Student: The target is a universal stress protein from Arcanobacterium: MTVLIPVRASDLECEAINFGIEYVQTHNEQLRVFLDFASMPQDFANLAEYIQEQIGNLTQKLADAGVDFRVDPVLNGEDLVEKIAAVVDPHGTDTVIVTLKSKTSQVKVQLGSQIQRILLDVPCSVLVRRPSVPDLSAK

The starting nanobody, numbered sequentially, is: EVQLVESGGGLVQAGGSLRLSCAASGSISNILEMGWYRQAPGKQRVVVASIFFNGVPNYSNSVKGRFTISRDNAKNTVYLQMNSLKPEDTAVYYCWLRYLTGEEYWGQGTQVTVSS

The predicted pose of the binder on its target:
């Protein structure tokens, strides 16, 4: 059983990665992170170095957590949802974890087009998380 | 276009050690990770350990603390030091390589047999 999490390459400190780490530690499962570079501009300065840096930072974070993990980069020109669907066993017990995005209201959330595609096109269970509500009074 | 050459398998008594090696040649640019899978008779091929281009290792839960993966960058060679071997570790061990693109390549496999 593998827990699969899509993560934007620019957001390695997101709640989704930390939740995924805790989830697989509790269930003693493999964590597979799809690190999404696909939305990066093709003319992004030092893109090759950035890709290596973000993969290195993520792999170090996962190794430090002591989890059984795998990292799949999603490069420019590739499709995140198709890459996830390609590795999921439709007859297995894999789970994809996604996190909804907050609207301008800190309570309301929105269902993005990529999450909609995951729900419809990836043949496995999907765990949908709500984001933490920011504390706007103090932070 | 990449070639993987494995060595180091064999027969060992329980509690013993073996060291596997795998040398990569040919297209060695843009390698994401290298490592080892194993397949016991009648079972699916499963990951044992891997090491990323930056030297960070990853271990399956079944081998943590007993196996150590390492890399010699000058030779593009990975090693798997297998200690405290158990009969349950008996399998064909496959060297494996994955590129940043997700393309994978496999060695021919080497037999490891752990007798009780």
């Amino acid at each position: 059983m593998t827990v699969l999490i899509p993560v934007r390459a620019s957001d390695l400190e997101c709640e989704a990665i930390n939740f995924g780490i805790e989830y697989v530690q509790t269930h003693n499962e493999q964590l597979r992170v799809f690190l999404d570079f696909a939305s990066m501009p093709q003319d992004f300065a030092n893109l090759a170095e950035y890709i290596q840096e973000q993969i290195g930072n993520l792999t170090q974070k996962l190794a430090d957590a002591g989890v059984d993990f795998r990292v799949d980069p999603v490069l420019n020109g590739e499709d995140l949802v198709e890459k996830i669907a390609a590795v999921v066993d439709p007859h297995g017990t894999d789970t994809v974890i996604v996190t909804l995005k907050s609207k301008t209201s800190q309570v309301k959330v929105q269902l993005g087009s990529q999450i909609q595609r995951i729900l419809l096109d990836v043949p496995c269970s999907v765990l949908v998380r709500r984001p933490s509500v920011p504390d706007l009074s103090a932070k | 276009e990449v070639q993987l050459v494995e060595s180091g398998g064999g027969l060992v008594q329980a509690g013993g050690s073996l060291r596997l090696s795998c040398a990569a040649s040919g297209s060695i640019s843009n390698i994401l990770e290298m490592g080892w899978y194993r397949q016991a008779p009648g079972k699916q091929r499963v990951v044992v350990a891997s090491i990323f281009f930056n030297g960070v290792p990853n271990y399956s839960n079944s081998v943590k603390g007993r196996f150590t993966i390492s890399r010699d960058n000058a030779k593009n060679t990975v090693y798997l030091q297998m200690n405290s071997l158990k009969p349950e570790d008996t399998a064909v061990y496959y060297c494996w390589l994955r590129y940043l693109t997700g393309e994978e390549y496999w060695g021919q496999g080497t037999q490891v047999t752990v007798s009780s």

Tutor: All structures and binding effects here are predicted by computation, not measured in a laboratory.

Student: What does F52Q do in the nanobody's CDR2?

Tutor: Predicted binding is much weaker, so the starting design remains the running best. Phe52 packs against the target's Thr59, Phe69 and Val71. Glutamine trades that packing for a hydrogen bond to Val71's backbone, and the nanobody shifts. This largely nonpolar patch seems to need more than a hydrogen bond.

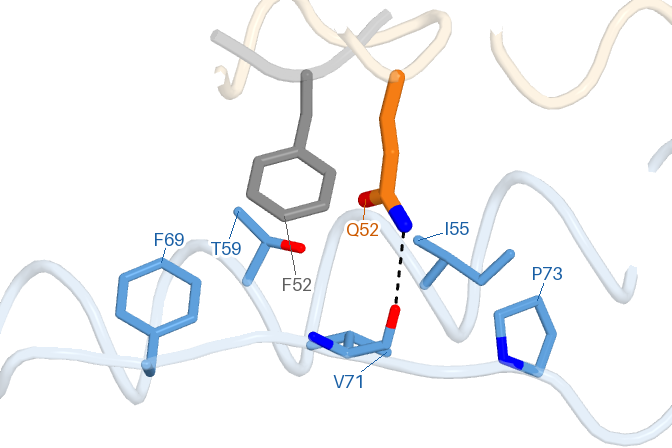
F52Q near target Thr59, Phe69 and Val71, with the old side chain gray, the new one orange and target residues blue. These views use one predicted model apiece and draw its polar contacts as dashes; the text counts only contacts that most of the models share.

Student: What about V56I with Y59H, both in CDR2?

Tutor: Predicted binding is stronger, making this mutant the running best. Like valine, Ile56 rests on the target's Thr59 and Gln60, perhaps more snugly with its extra carbon. Binder position 59 only grazes target Asp68 either way, though framework Asn61 now contacts that aspartate. Neither mutation can take sole credit.

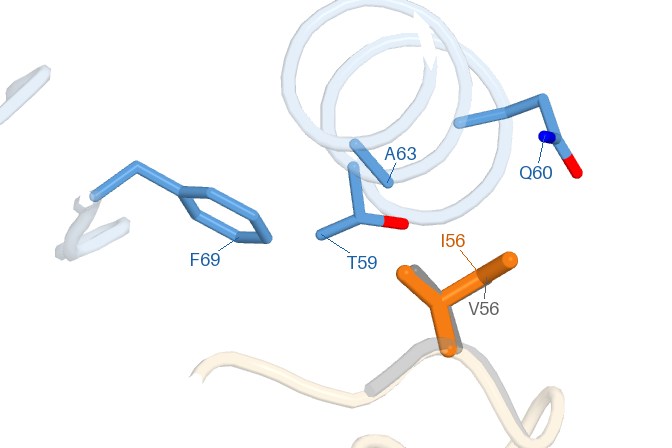
V56I beside target Thr59 and Gln60.

Student: And L32I in CDR1, together with N58R in CDR2?

Tutor: They weaken predicted binding and are dropped. Leu32 touches the target's Ile55 and Pro73, whereas isoleucine reaches only Pro73. Asn58 packs against target Phe69 and hydrogen-bonds to its backbone; arginine loses both contacts and brings positive charge near target Arg70. Either change could be costly.

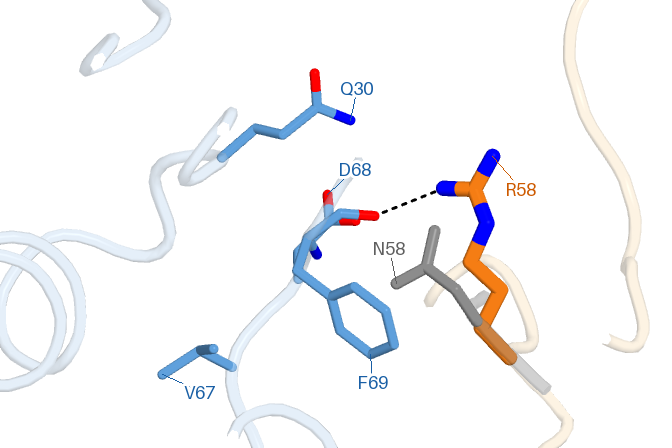
N58R near target Asp68 and Phe69.

Student: How does F52T fare?

Tutor: Predicted binding is far weaker, so Phe52 stays. In the running best its ring spans the target's Ile55, Thr59, Phe69 and Val71. Threonine reaches only Thr59 and is probably too small to cover the patch.

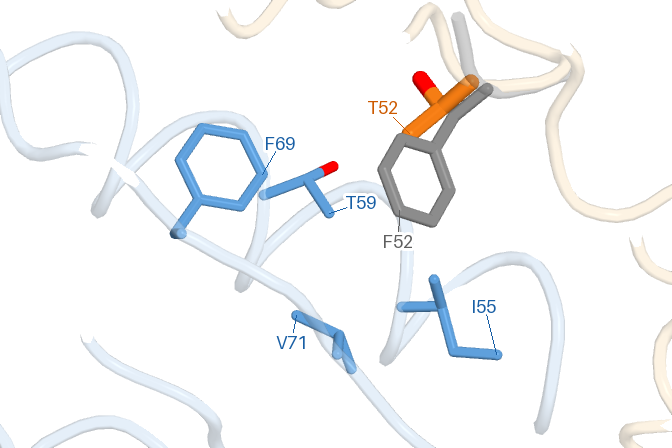
F52T facing target Ile55, Thr59, Phe69 and Val71.

Student: What happens with F52Y and its neighbor F53V?

Tutor: Predicted binding is about the same, and the running best stands. Tyr52 loses the target's Ile55 but keeps the other packing and hydrogen-bonds to Val71's backbone. Phe53 lies against target Gln52 and Ile55, while valine hardly reaches Gln52. A gain may be offsetting a loss.

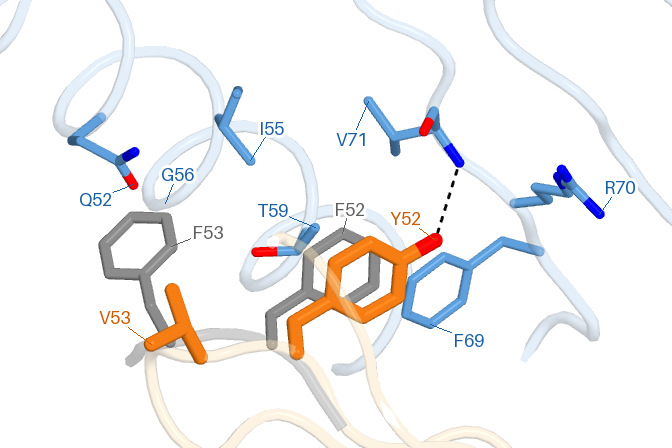
F52Y and F53V near target Gln52, Ile55 and Val71.

Student: And F53M with I56L?

Tutor: There is little change in predicted binding, and neither is kept. Met53 only brushes the target's Gln52, and Leu56 its Thr59, so both pack less than before. The nanobody shifts, and its Glu33 forms a salt bridge with target Arg70, which may compensate.

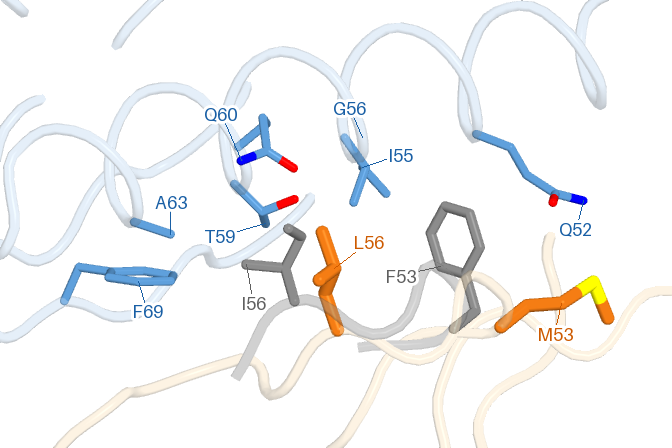
F53M and I56L near target Gln52, Thr59 and Gln60.

Student: What comes of I56K plus N58L?

Tutor: Predicted binding is much weaker, and the pair is discarded. No reliable binding arrangement emerges, so there are no new contacts to read. Lysine puts a charge where Ile56 meets the target's Thr59 and Gln60, and leucine cannot replace Asn58's hydrogen bond, but blaming either is guesswork.

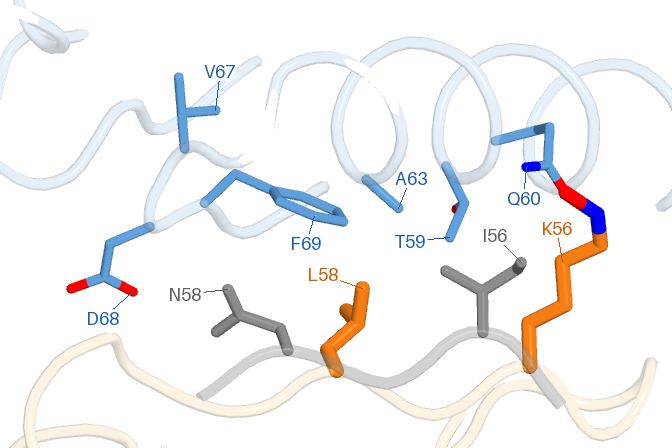
I56K and N58L, shown with target Thr59, Gln60 and Phe69.

Student: Suppose F52Y comes with T101S in CDR3?

Tutor: This gives stronger predicted binding and a new running best. Tyr52 gives up packing on the target's Ile55 and Val71, but holds Thr59 and Phe69 and hydrogen-bonds to Val71's backbone. Binder Glu104 also regains a salt bridge with target Arg70. Ser101, like threonine, only skims the target around Leu75 and Glu78. That suggests tyrosine matters more, though the pair is not separated.

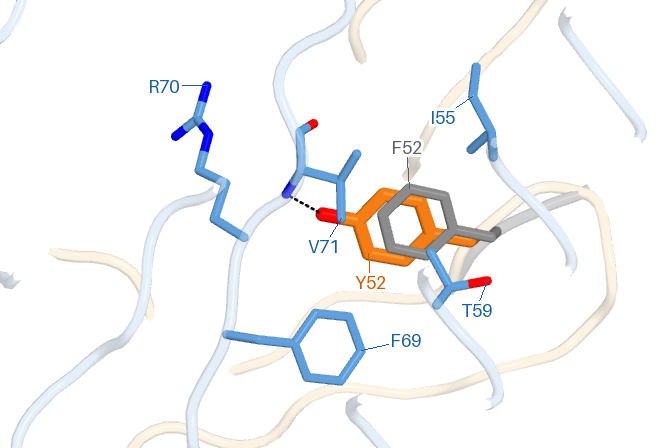
F52Y beside target Thr59, Phe69 and Val71.

Student: What does L100F do in CDR3?

Tutor: Predicted binding grows stronger, and Phe100 joins the running best. Leucine packs against only the target's Ile51, while phenylalanine covers Ile51, Gln52 and Ile55. The broader ring probably buries more of this helix's nonpolar surface.

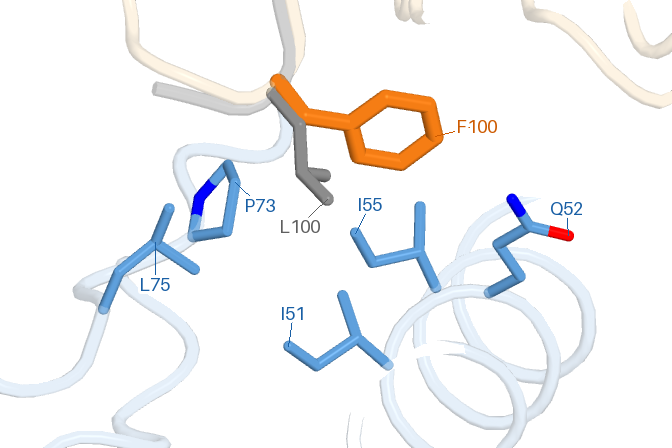
L100F against target Ile51, Gln52 and Ile55.

Student: How about N58R with R98K in CDR3?

Tutor: The pair makes predicted binding far weaker and is set aside. Arg58 retains the target's Phe69, but loses the contacts Asn58 now makes with Asp68 and crowds positively charged Arg70. Lys98 preserves Arg98's salt bridge to target Asp72, but neither its packing on Arg70 nor its hydrogen bond to Val71's backbone. Keeping the charge may not be enough.

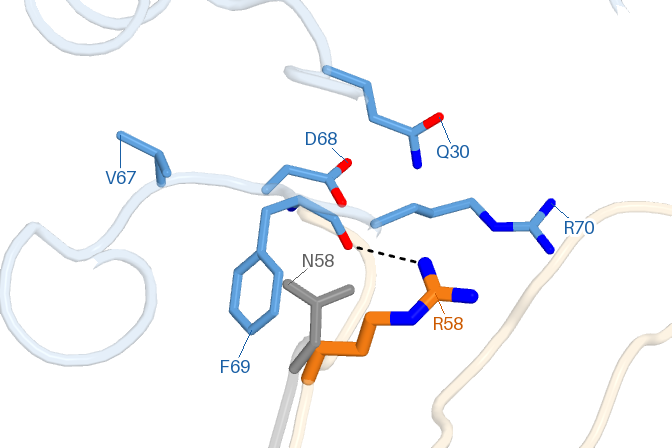
N58R near target Asp68, Phe69 and Arg70.

Student: And R98G alone?

Tutor: Predicted binding is much weaker, so Arg98 stays. Glycine makes no lasting contact, giving up the target's Arg70, Val71 and Asp72, and may also loosen the loop. Arginine's contacts apparently outweigh any repulsion from Arg70.

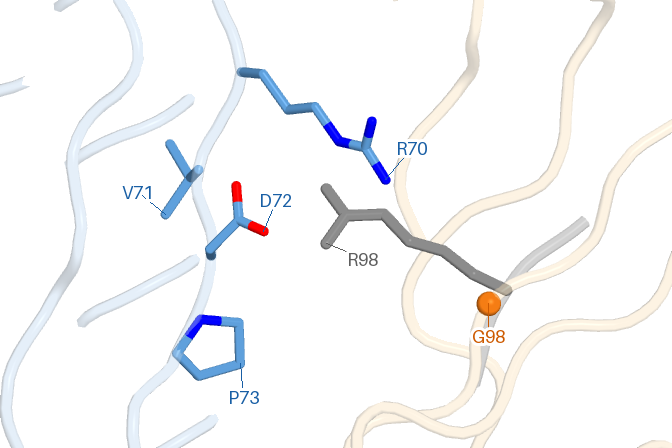
R98G opposite target Arg70, Val71 and Asp72.

Student: What follows from F53P with I56V?

Tutor: Far weaker predicted binding rules this mutant out. Val56 still meets the target's Thr59 and Gln60, but Pro53 loses Ile55 and scarcely touches Gln52. Valine and methionine lose similar packing at binder position 53 in mutants that hold level, so proline's rigid backbone may be the additional problem.

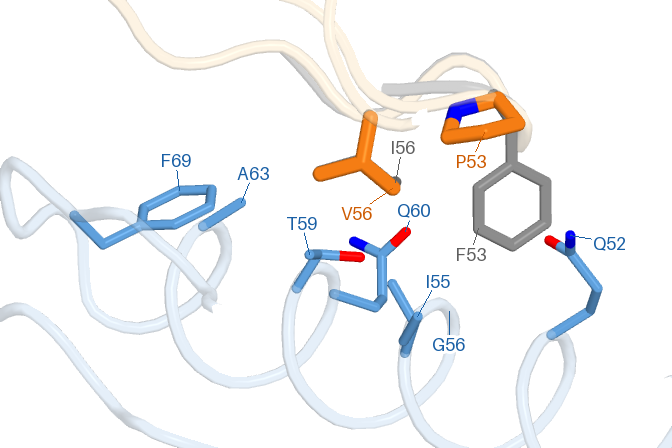
F53P and I56V near target Gln52, Ile55 and Thr59.

Student: What if Y52F accompanies I56V?

Tutor: Predicted binding is weaker, and the running best is unchanged. Phe52 packs against the target's Val71 but has no hydroxyl to bond with its backbone. Val56 keeps isoleucine's partners, while binder Asn58 loses target Asp68. This supports tyrosine and isoleucine together, without dividing the credit.

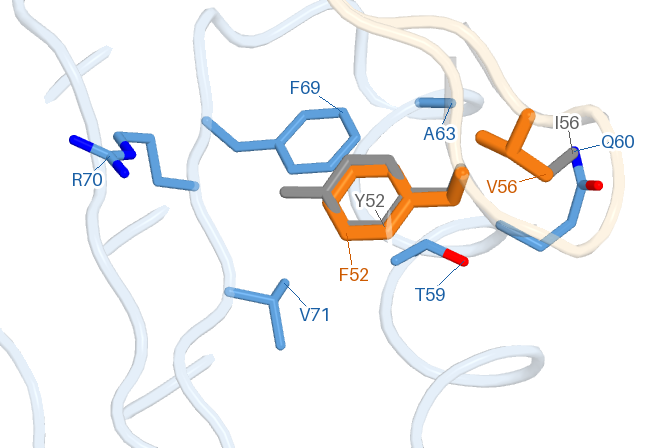
Y52F and I56V near target Thr59, Gln60 and Val71.

Student: How does N58W turn out?

Tutor: It leaves predicted binding much weaker and is not kept. Tryptophan still packs against the target's Asp68 and Phe69, but loses asparagine's hydrogen bonds to both. A compact polar group seems to suit this strand edge better than bulk.

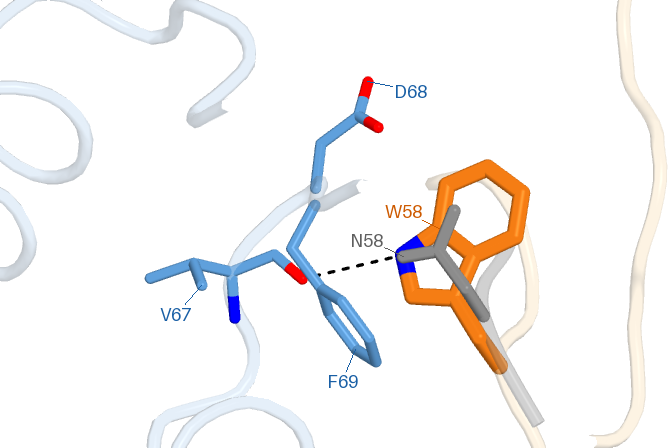
N58W beside target Asp68 and Phe69.

Student: And N54R in CDR2?

Tutor: Predicted binding is essentially unchanged, so Asn54 remains. Asparagine hydrogen-bonds to the target's Thr59 and Gly56 backbone; arginine instead forms a salt bridge with target Glu53. The two polar arrangements look like an even trade.

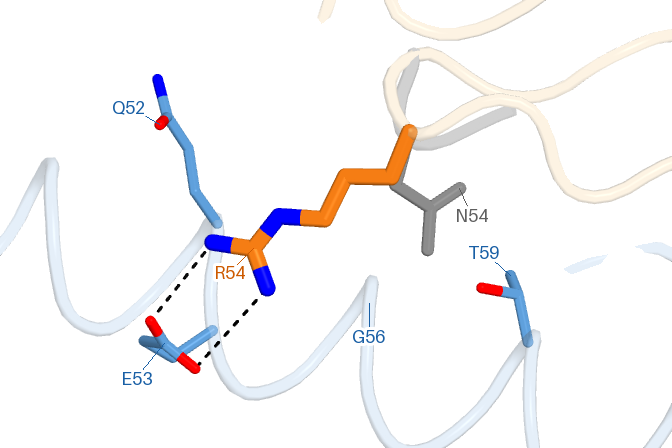
N54R near target Glu53, Gly56 and Thr59.

Student: What does I56P do?

Tutor: Predicted binding becomes far weaker, and Ile56 stays. Proline touches the same target residues, Thr59 and Gln60, so its own contacts don't explain the drop. It may distort CDR2, since binder Phe53 loses target Ile55 and binder Asn54 loses its bond to target Gly56.

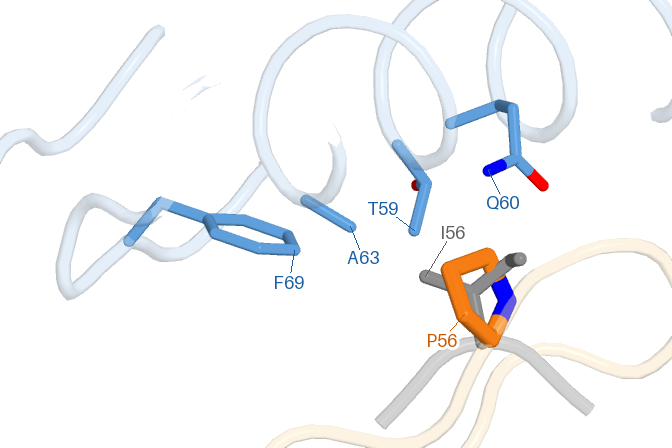
I56P beside target Thr59 and Gln60.

Student: And Y52W with N58H?

Tutor: Much weaker predicted binding leaves the running best in place. No dependable pose is found. The larger rings might disrupt the backbone hydrogen bonds from Tyr52 and Asn58 to the target's Val71 and Phe69, but that is speculation.

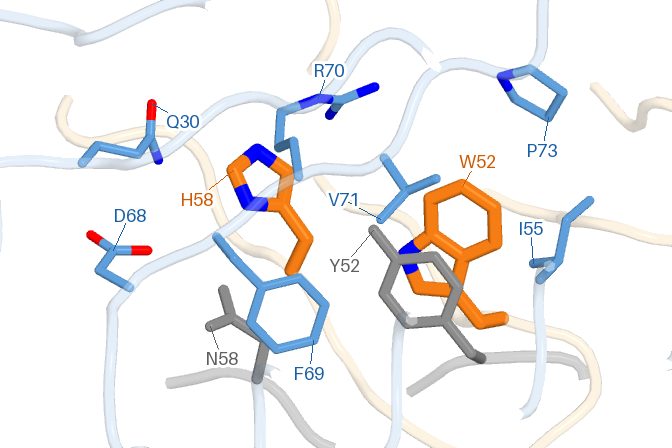
Y52W and N58H, shown with target Asp68, Phe69 and Val71.

Student: Which design comes out best overall?

Tutor: The one carrying F52Y, V56I, Y59H, L100F and T101S. Its predicted binding is far stronger than the starting design's, and its interface is modelled with confidence: EVQLVESGGGLVQAGGSLRLSCAASGSISNILEMGWYRQAPGKQRVVVASIYFNGIPNHSNSVKGRFTISRDNAKNTVYLQMNSLKPEDTAVYYCWLRYFSGEEYWGQGTQVTVSS

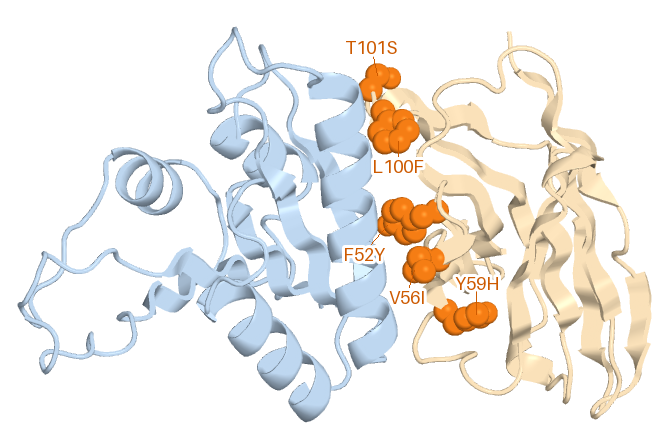
The final complex, with the target pale blue, the binder pale orange and side chains that differ from the start as orange spheres.

Student: What does this target want from a binder?

Tutor: The predictions favor nonpolar packing on its helix and hydrogen bonds along the neighboring strand. On the binder, that means an aromatic ring at 52, probably tyrosine, over target Thr59 and Phe69; phenylalanine at 100 against target Ile51, Gln52 and Ile55; and a branched nonpolar residue such as isoleucine at 56. They also favor the binder's Asn58 and Arg98, which bond to the target's stretch from Asp68 to Asp72. Binder position 54 accepts asparagine or arginine, and 53 appears somewhat tolerant.

They disfavor glutamine or threonine at binder position 52, tryptophan at 58, glycine at 98 and proline at 56. Arginine at 58 and proline at 53 also look best avoided, though each appears only alongside another mutation.